# Reading a nanobody interface on a PepSY domain protein

The target, a PepSY domain-containing protein from Roseobacteraceae: MSKLLLSTAAVLMLAAPAFAEDMKCNVPDQTTWMSQEDLTTMYVEQGYEVKNIKIDEGCYEIYGIDANGERVEIYVDPVTGIPVDAMSEESSDS

The starting nanobody: QVQLVETGGGSVQAGDSLTLSCAASERILGIVEMGWYRQVPGKEREPVAALNLVERKTNYADSVEGRFTISRDNAKNTMYLRMSSLKPEDTAVYYCAAKVYVPGLGIPDYWGQGTQVTVSS

The predicted pose of the binder on its target:
């Protein structure tokens, strides 16, 4: 008597909250932001060439050349100057 | 390179309060986390309190929660640990530490040299 038990692996997709926005940074109080001068100093001291800084998606965006001579465009947290990819990517790897 | 210096240690009686200070030798850009650790001779260094600047949260060891308060004064490049209701088991060398993002290098740790806190019963 061999019956295949119904293992209903119902993939219950718990509804994740919808992401309302595409903004990479959400720090509305700009008085807490690092100055562009300080941000430039932080990166230039490490061998970067900073060509421009823009505000985009609520972040600073650094345009320049890294210490290896490669062109870079980096979104950084405007309070700390830390790349947003460095703050958010730890869990994506296994 | 960045130097961290603790001050404010000393000898006090149980129930007293004490405030430790951690001053940086220069303005630090890219701080990820700052905190206090302590070490009793013959034991491993243990975390006491931390201020995470990325997540904008504070954390305390269970043994000190409600008695100790970490804070920071950006204008002075100084972090504080306000310790109240001190107990003999709080006796240790207290260290301040910082994790700092350095572009292209990572997040090195910086440590102070420590300050002694002694609490007599």
């Amino acid at each position: 008597m061999s019956k295949l038990l119904l293992s209903t692996a119902a993939v219950l997709m718990l509804a994740a909250p919808a992401f309302a926005e595409d903004m990479k940074c959400n720090v509305p109080d700009q008085t807490t932001w690092m100055s562009q001068e300080d941000l430039t100093t932080m990166y230039v001291e490490q061998g970067y060439e900073v060509k421009n800084i823009k505000i985009d998606e609520g972040c600073y965006e650094i345009y320049g050349i890294d210490a290896n001579g490669e062109r870079v465009e980096i979104y950084v947290d405007p309070v700390t100057g830390i790349p947003v990819d460095a703050m958010s990517e730890e869990s994506s790897d296994s | 390179q960045v130097q961290l210096v603790e001050t404010g240690g000393g000898s006090v009686q149980a129930g007293d309060s004490l405030t430790l200070s951690c001053a940086a030798s220069e303005r630090i850009l890219g701080i990820v986390e700052m905190g206090w650790y302590r070490q009793v001779p013959g034991k491993e260094r243990e975390p006491v309190a931390a201020l995470n600047l990325v997540e904008r949260k504070t954390n305390y060891a269970d043994s000190v929660e409600g008695r100790f308060t970490i804070s920071r004064d950006n204008a002075k490049n100084t972090m504080y640990l306000r310790m109240s209701s001190l107990k003999p088991e709080d006796t240790a060398v207290y260290y301040c530490a910082a994790k700092v993002y350095v572009p292209g290098l990572g997040i090195p740790d910086y440590w102070g040299q420590g300050t002694q806190v002694t609490v007599s019963s």

The target site combines helical residues, including Asp38, Met42, Tyr43, Gln46 and Met87, with loop residues such as Tyr48, Asp77, Ile82 and Pro83. The binder approaches it with all three CDR loops, and residues are numbered sequentially along each chain, not by an antibody scheme.

Every structure and outcome here is a computational prediction, and none comes from an assay. Each candidate is built on and compared with the baseline, the best design so far.

## Leu29→Tyr

Briefly: what does Leu29→Tyr do for binding?

Prediction: It improves it. In CDR1, leucine rests against the target's Asp38 and Met42. Tyrosine keeps both, reaches Met34 and Thr41, and hydrogen-bonds to Asp38. A broad ring with a polar tip seems to suit this partly greasy, partly polar patch. This candidate becomes the baseline.

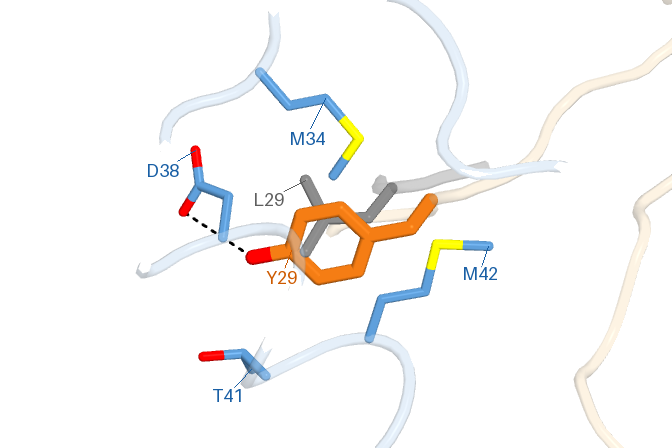
Leu29→Tyr beside target Met34, Asp38, Thr41 and Met42, with the old side chain gray, the new one orange and target residues blue. The close-ups each come from a single predicted structure, whose polar contacts are dashed; only those that persist from model to model count as bonds in the text.

## Tyr101→Ser

Would Tyr101→Ser change how the binder holds the target?

Prediction: Yes, it should bind far more weakly. The CDR3 tyrosine lies on the target's Ile82 and Pro83, and with serine no reliable pose emerges. Serine is probably too small and polar to cover this hydrophobic surface. Tyr101 stays.

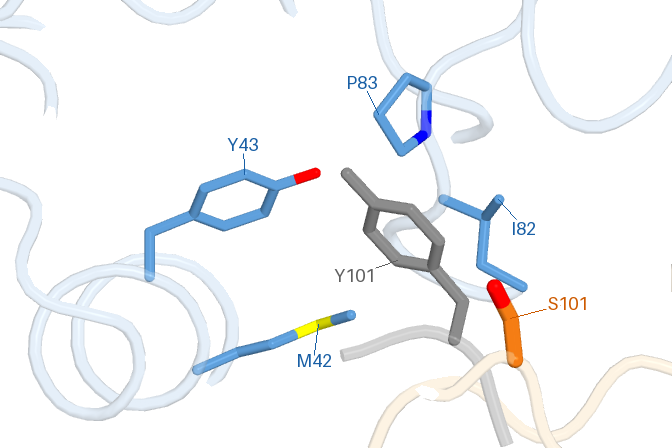
Tyr101→Ser with target Met42, Tyr43, Ile82 and Pro83.

## Glu55→Ser + Tyr101→Leu

What verdict would you give Glu55→Ser + Tyr101→Leu?

Prediction: Unfavourable; binding goes down. The binder adopts a different pose, with Leu101 against the target's Asp38 instead of Ile82 and Pro83. In CDR2, Glu55 has no stable partner, and serine only grazes target Tyr48. Losing the ring may unseat the binder, though the mutations are not separated. Neither is kept.

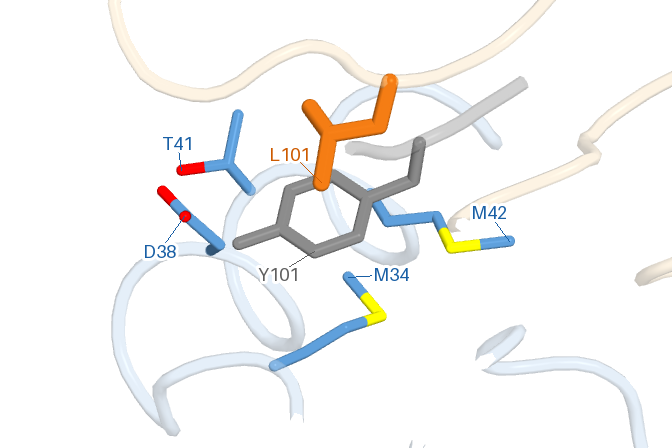
Tyr101→Leu, with the old binder laid onto the new pose, near target Met34, Asp38, Thr41 and Met42.

## Val54→Ile + Pro103→Tyr

Weaker or stronger: the binder with Val54→Ile + Pro103→Tyr?

Prediction: Much weaker, with no dependable pose. In the baseline, CDR2's Val54 meets target Met87, while CDR3's Pro103 nestles among Met42, Tyr43, Gln46 and Tyr48. Both replacements are larger, so either could crowd its site. The baseline stands.

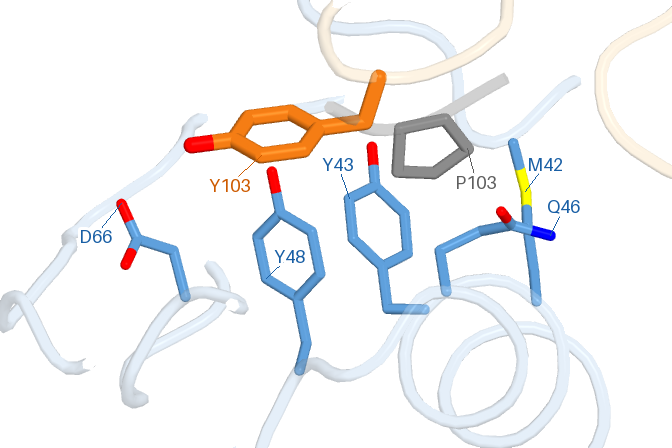
Pro103→Tyr, laid onto the earlier design's pose, with target Met42, Tyr43, Gln46 and Tyr48.

## Pro103→Ile

Might the Pro103→Ile candidate bind more poorly?

Prediction: Yes, poorer binding is expected. Isoleucine keeps the target's Tyr43, Gln46 and Tyr48 and gains a backbone hydrogen bond to Gln46. However, it loses Met42, and the binder's neighbouring Val102 loses its packing on Gln46. Proline's compact ring may shape the loop for both contacts, and it stays.

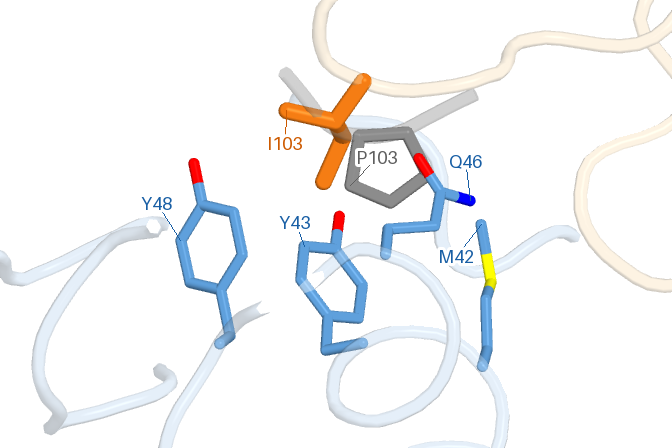
Pro103→Ile among target Met42, Tyr43, Gln46 and Tyr48.

## Leu105→Arg + Pro108→Tyr

Briefly: how does Leu105→Arg + Pro108→Tyr affect binding?

Prediction: It improves it. Neither original CDR3 residue has a steady target contact. Arg105 now brushes the target's Gln46, while Tyr108 finds no lasting partner. So little contact does not explain the gain, and neither mutation can be credited alone. Both enter the baseline.

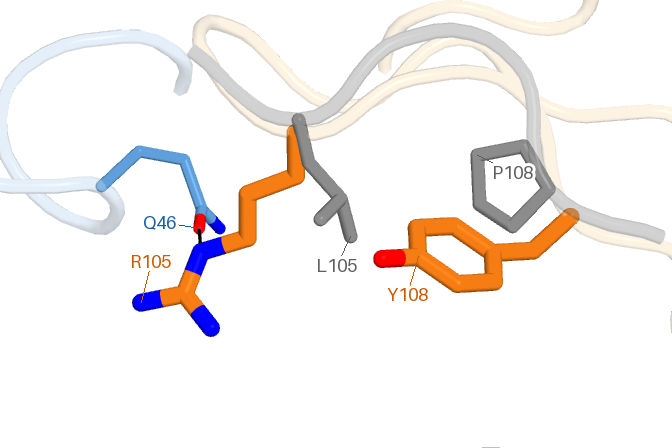
Leu105→Arg + Pro108→Tyr with target Gln46.

## Tyr29→Ile

Would Tyr29→Ile leave the binder binding any differently?

Prediction: Yes, more weakly. Isoleucine still touches the target's Asp38, Thr41 and Met42, but gives up Met34 and the hydrogen bond to Asp38. New contacts elsewhere, binder Val32 with target Thr80 and binder Tyr101 with target Met42, evidently do not compensate. Tyrosine's reach and hydroxyl appear useful, and it remains.

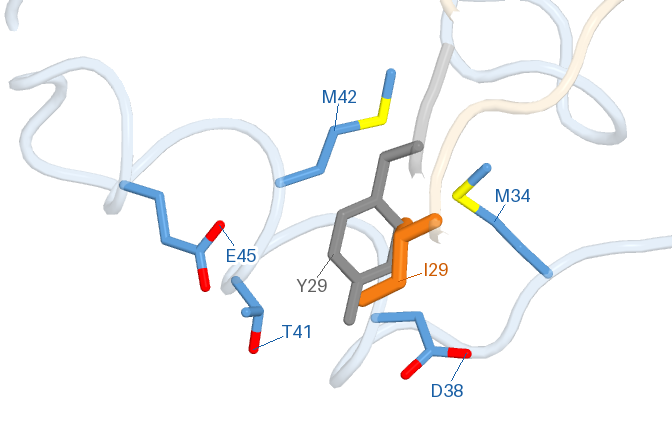
Tyr29→Ile beside target Met34, Asp38, Thr41 and Met42.

## Arg27→Val + Pro103→Thr

What is your verdict on Arg27→Val + Pro103→Thr?

Prediction: Strongly unfavourable; binding falls a long way. CDR1's Arg27 forms a salt bridge with target Asp38, which uncharged valine cannot replace. Thr103 retains Tyr43, Gln46 and Tyr48 but misses Met42, as isoleucine does. The binder's Val32 also leaves target Ile82. These losses may add up, and the pair is dropped.

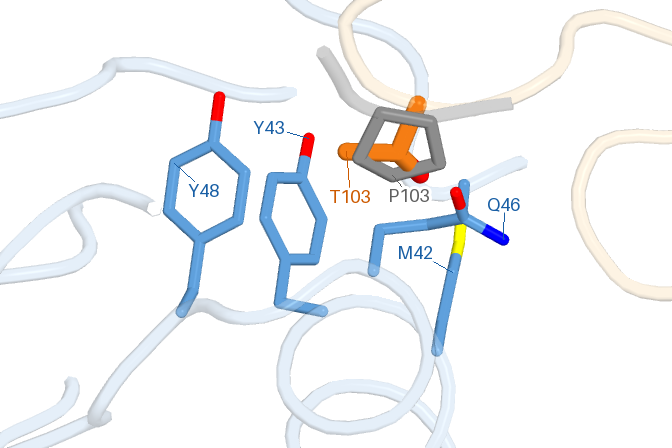
Pro103→Thr among target Met42, Tyr43, Gln46 and Tyr48.

## Tyr29→Arg + Gly104→Tyr

Does Tyr29→Arg + Gly104→Tyr make binding weaker or stronger?

Prediction: Weaker. Arg29 keeps the target's Thr41 and Met42 and turns the Asp38 hydrogen bond into a salt bridge, but loses Met34. In CDR3, Gly104 only skims target Tyr48, whereas tyrosine packs against Tyr48, Ala67 and Asn68 and hydrogen-bonds to Asn68. Added contacts need not mean a better design; losing the ring at 29 may outweigh them. Neither mutation is kept.

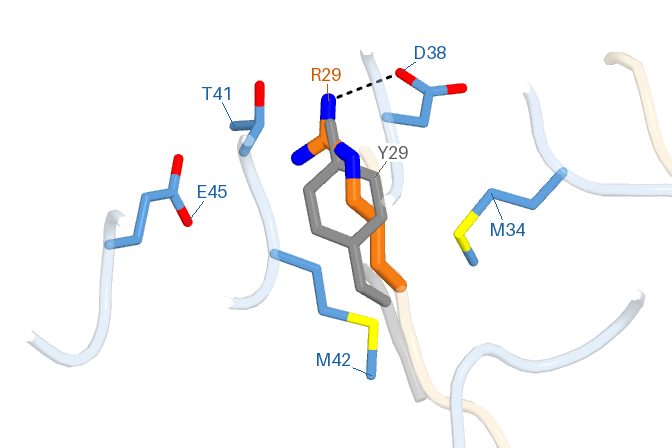
Tyr29→Arg beside target Met34, Asp38, Thr41 and Met42.

## Arg27→Tyr + Val102→Asn

Might Arg27→Tyr + Val102→Asn be expected to weaken binding?

Prediction: Yes, binding should be poorer. Tyr27 forfeits the salt bridge to target Asp38 and settles on nothing else. Val102 packs against target Gln46, which the more polar asparagine hardly reaches. Either loss could be responsible, and the baseline is unchanged.

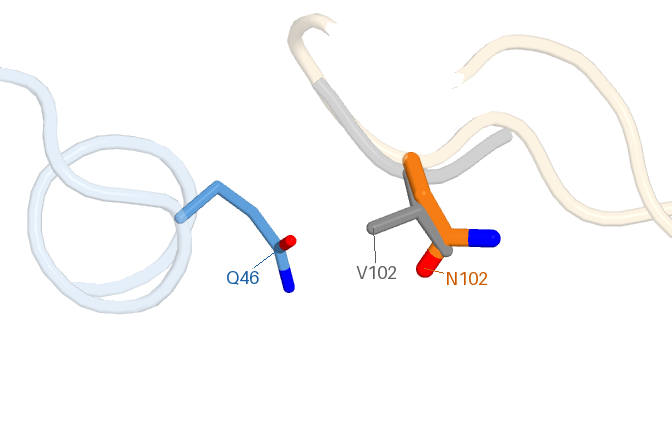
Val102→Asn next to target Gln46.

## Arg56→Phe

Briefly: Arg56→Phe and binding?

Prediction: The mutation impairs it. In CDR2, Arg56 makes a salt bridge with the target's Asp77. Phenylalanine instead leans on the target's Val27 and Val79. Hydrophobic packing here seems worth less than pairing with the acid, so arginine stays.

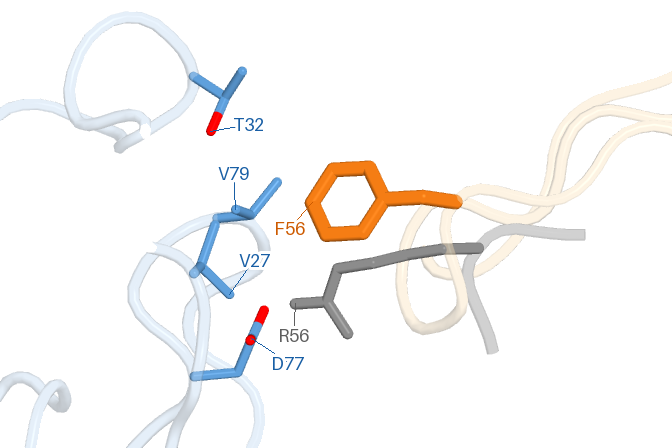
Arg56→Phe near target Val27, Asp77 and Val79.

## Tyr101→Trp

Would the binder hold the target any differently with Tyr101→Trp?

Prediction: Yes, more strongly. Tryptophan preserves tyrosine's contacts with the target's Ile82 and Pro83 and also engages Met42. Its larger ring system probably covers this hydrophobic patch more fully, consistent with the poorer showing of serine and of the leucine-bearing candidate. Trp101 joins the baseline.

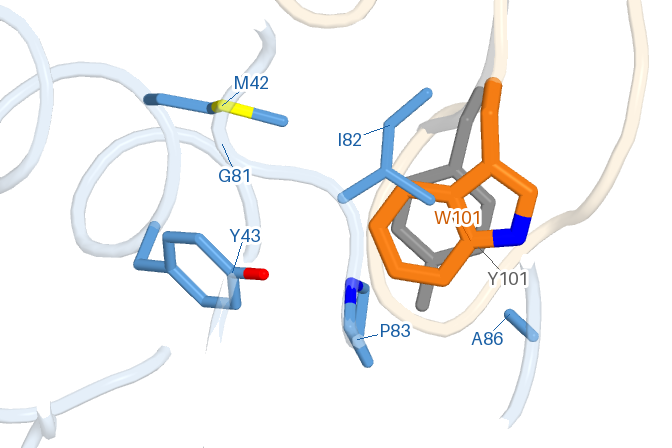
Tyr101→Trp with target Met42, Ile82, Pro83 and Ala86.

## Val100→Ile

What verdict does Val100→Ile earn?

Prediction: Neutral; binding is essentially flat. Although this CDR3 position adjoins Trp101, neither valine nor isoleucine touches the target consistently, so the extra carbon has little to offer. The baseline keeps valine.

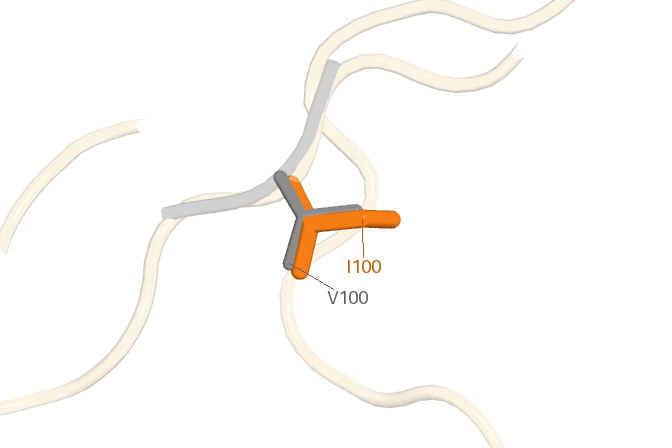
Val100→Ile, with no target residue close enough to be drawn.

## Val102→Pro + Gly104→Arg

Weaker or stronger: the candidate with Val102→Pro + Gly104→Arg?

Prediction: Far weaker, and the binder cannot be placed with confidence. In the baseline, Val102 rests on target Gln46 and Gly104 lightly touches Tyr48. A second proline beside Pro103, along with the loss of a flexible glycine, could distort the loop, but the cause is unresolved. Both are discarded.

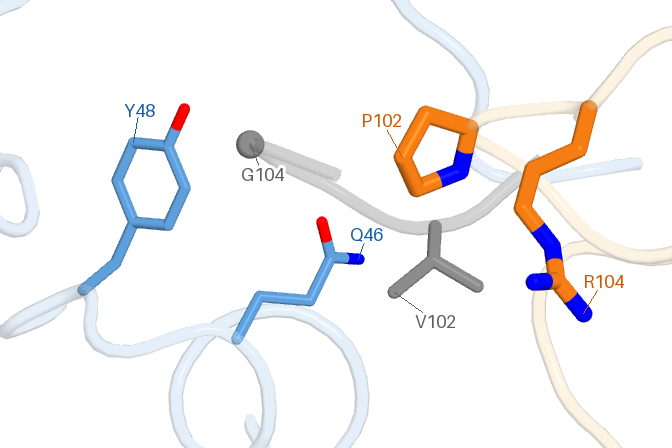
Val102→Pro + Gly104→Arg with target Gln46 and Tyr48.

## Leu53→Glu + Lys99→Arg

Might the Leu53→Glu + Lys99→Arg candidate bind more poorly?

Prediction: No; it should bind better. Position 53 in CDR2 only brushes target Thr80, whether leucine or glutamate. Position 99 in CDR3 has no steady target partner with either basic residue. The contacts do not account for the gain or reveal which mutation supplies it. Both are carried forward.

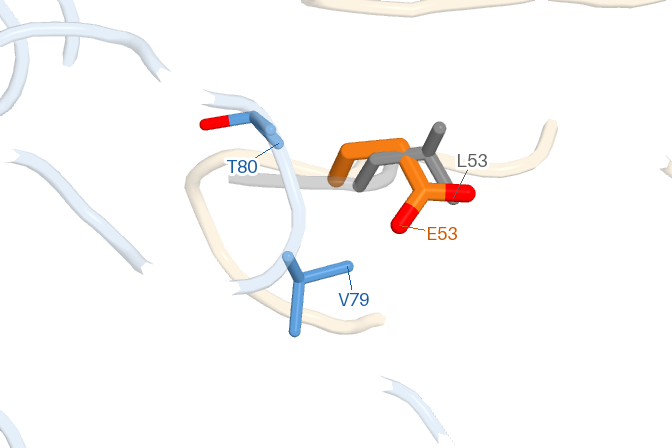
Leu53→Glu near target Val79 and Thr80.

## Gly30→Met + Trp101→Met

Briefly: what does Gly30→Met + Trp101→Met do to binding?

Prediction: It impairs it severely, leaving no trustworthy pose. CDR1's Gly30 sits just within reach of the target's Met42, Thr80 and Ile82, where a long side chain may not fit. Trp101 spans Met42, Ile82, Pro83 and, in this baseline, Ala86, a surface that slender methionine is unlikely to cover. Either change could be to blame, and neither is adopted.

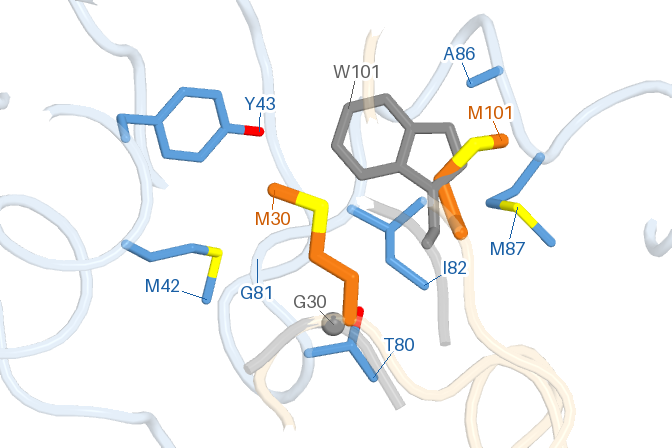
Gly30→Met + Trp101→Met with target Met42, Thr80, Ile82 and Ala86.

## Arg56→Val + Arg105→Ser

Would Arg56→Val + Arg105→Ser alter binding?

Prediction: Yes, it should be much weaker. Val56 loses the salt bridge to target Asp77 without gaining another contact. Arg105, which hydrogen-bonds to target Gln46 in the current baseline, becomes a serine that scarcely reaches it. Both short side chains forfeit polar links, so both may contribute. The arginines stay.

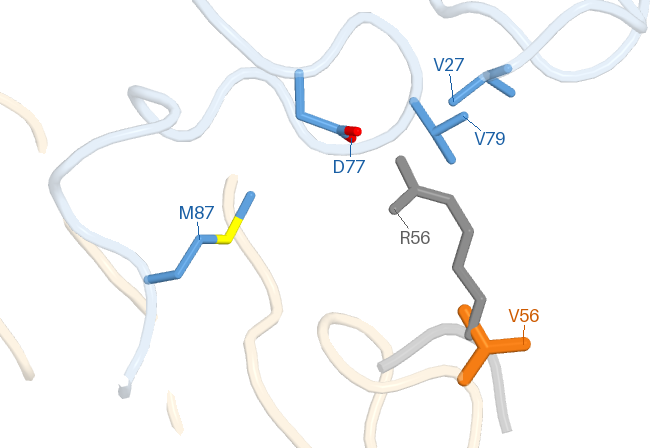
Arg56→Val near target Val27, Asp77, Val79 and Met87.

## Gly104→His + Ile107→Val

What verdict would you give Gly104→His + Ile107→Val?

Prediction: Neutral; binding is about level. Histidine packs against the target's Tyr48 and Ala67, where glycine only skims Tyr48. CDR3 position 107 makes no lasting target contact either way. Position 104 can apparently accommodate a ring, but the pair brings no clear benefit and is not kept.

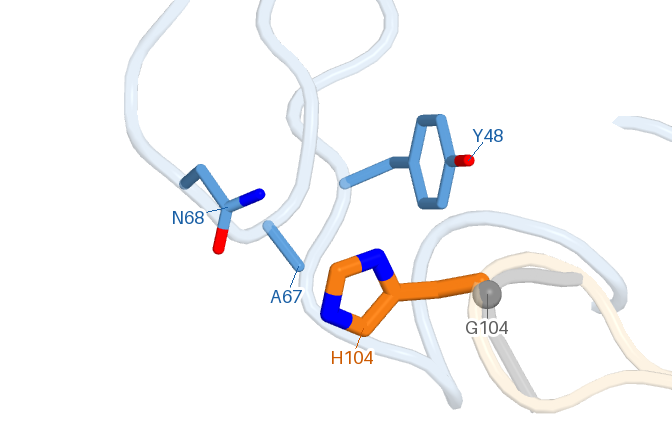
Gly104→His beside target Tyr48, Ala67 and Asn68.

## Tyr29→Phe + Gly30→His

Is binding weaker or stronger with Tyr29→Phe + Gly30→His?

Prediction: Much weaker, with no convincing pose. Phenylalanine could in principle mimic Tyr29's packing on the target's Met34, Asp38, Thr41 and Met42, but lacks the hydroxyl for hydrogen bonding to Asp38. Histidine adds bulk where Gly30 approaches Met42, Thr80 and Ile82. Both candidates that enlarge Gly30 lose their pose, which suggests crowding, though each carries another mutation. The baseline stands.

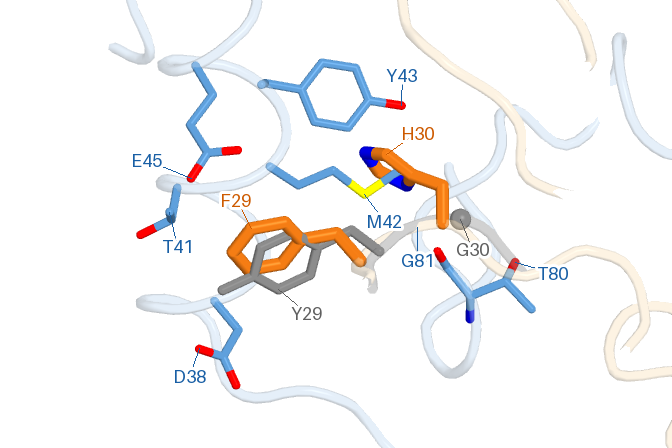
Tyr29→Phe + Gly30→His, laid onto the earlier design's pose, with target Asp38, Thr41, Met42 and Thr80.

## What this target wants from a binder

The best design carries Leu29→Tyr + Leu53→Glu + Lys99→Arg + Tyr101→Trp + Leu105→Arg + Pro108→Tyr. It has a confidently modelled interface and is predicted to bind far better than the starting nanobody.

Its sequence: QVQLVETGGGSVQAGDSLTLSCAASERIYGIVEMGWYRQVPGKEREPVAALNEVERKTNYADSVEGRFTISRDNAKNTMYLRMSSLKPEDTAVYYCAARVWVPGRGIYDYWGQGTQVTVSS

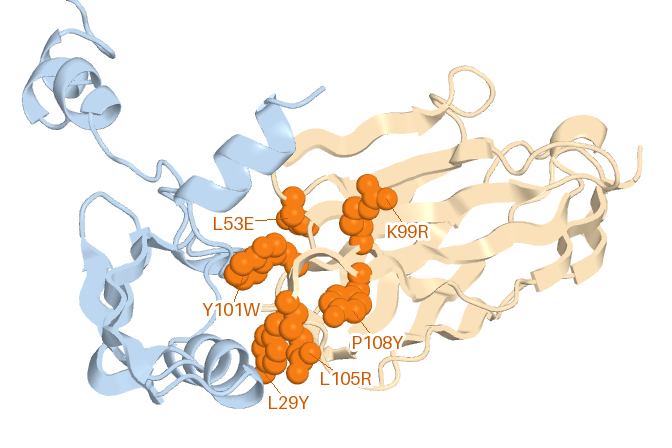
The whole final complex, with the target pale blue, the binder pale orange and side chains that differ from the start as orange spheres.

The predictions favour aromatic residues on either side of the target's Met42. Binder position 101 does best with tryptophan, which extends over Ile82, Pro83 and Ala86. Position 29 does best with tyrosine, which reaches Met34 and Thr41 and hydrogen-bonds to Asp38. Proline is preferred at binder position 103, among the target's Met42, Tyr43, Gln46 and Tyr48. The binder's Val102 and Val54 add packing on target Gln46 and Met87, respectively.

Around this core, the predictions favour arginines: binder Arg56 pairs with target Asp77, Arg27 with Asp38, and Arg105 hydrogen-bonds to Gln46. Of these, only Arg56 is tested alone. The binder's Glu53, Arg99 and Tyr108 arrive in favourable pairs, but their individual roles are unknown.

The predictions argue against non-aromatic residues at 29 or 101, replacing Pro103, and trading a salt bridge for hydrophobic packing at 56. More tentatively, they discourage adding bulk at Gly30 or removing the charge at 27. Extra contacts from position 104 bring no predicted gain in the combinations tried.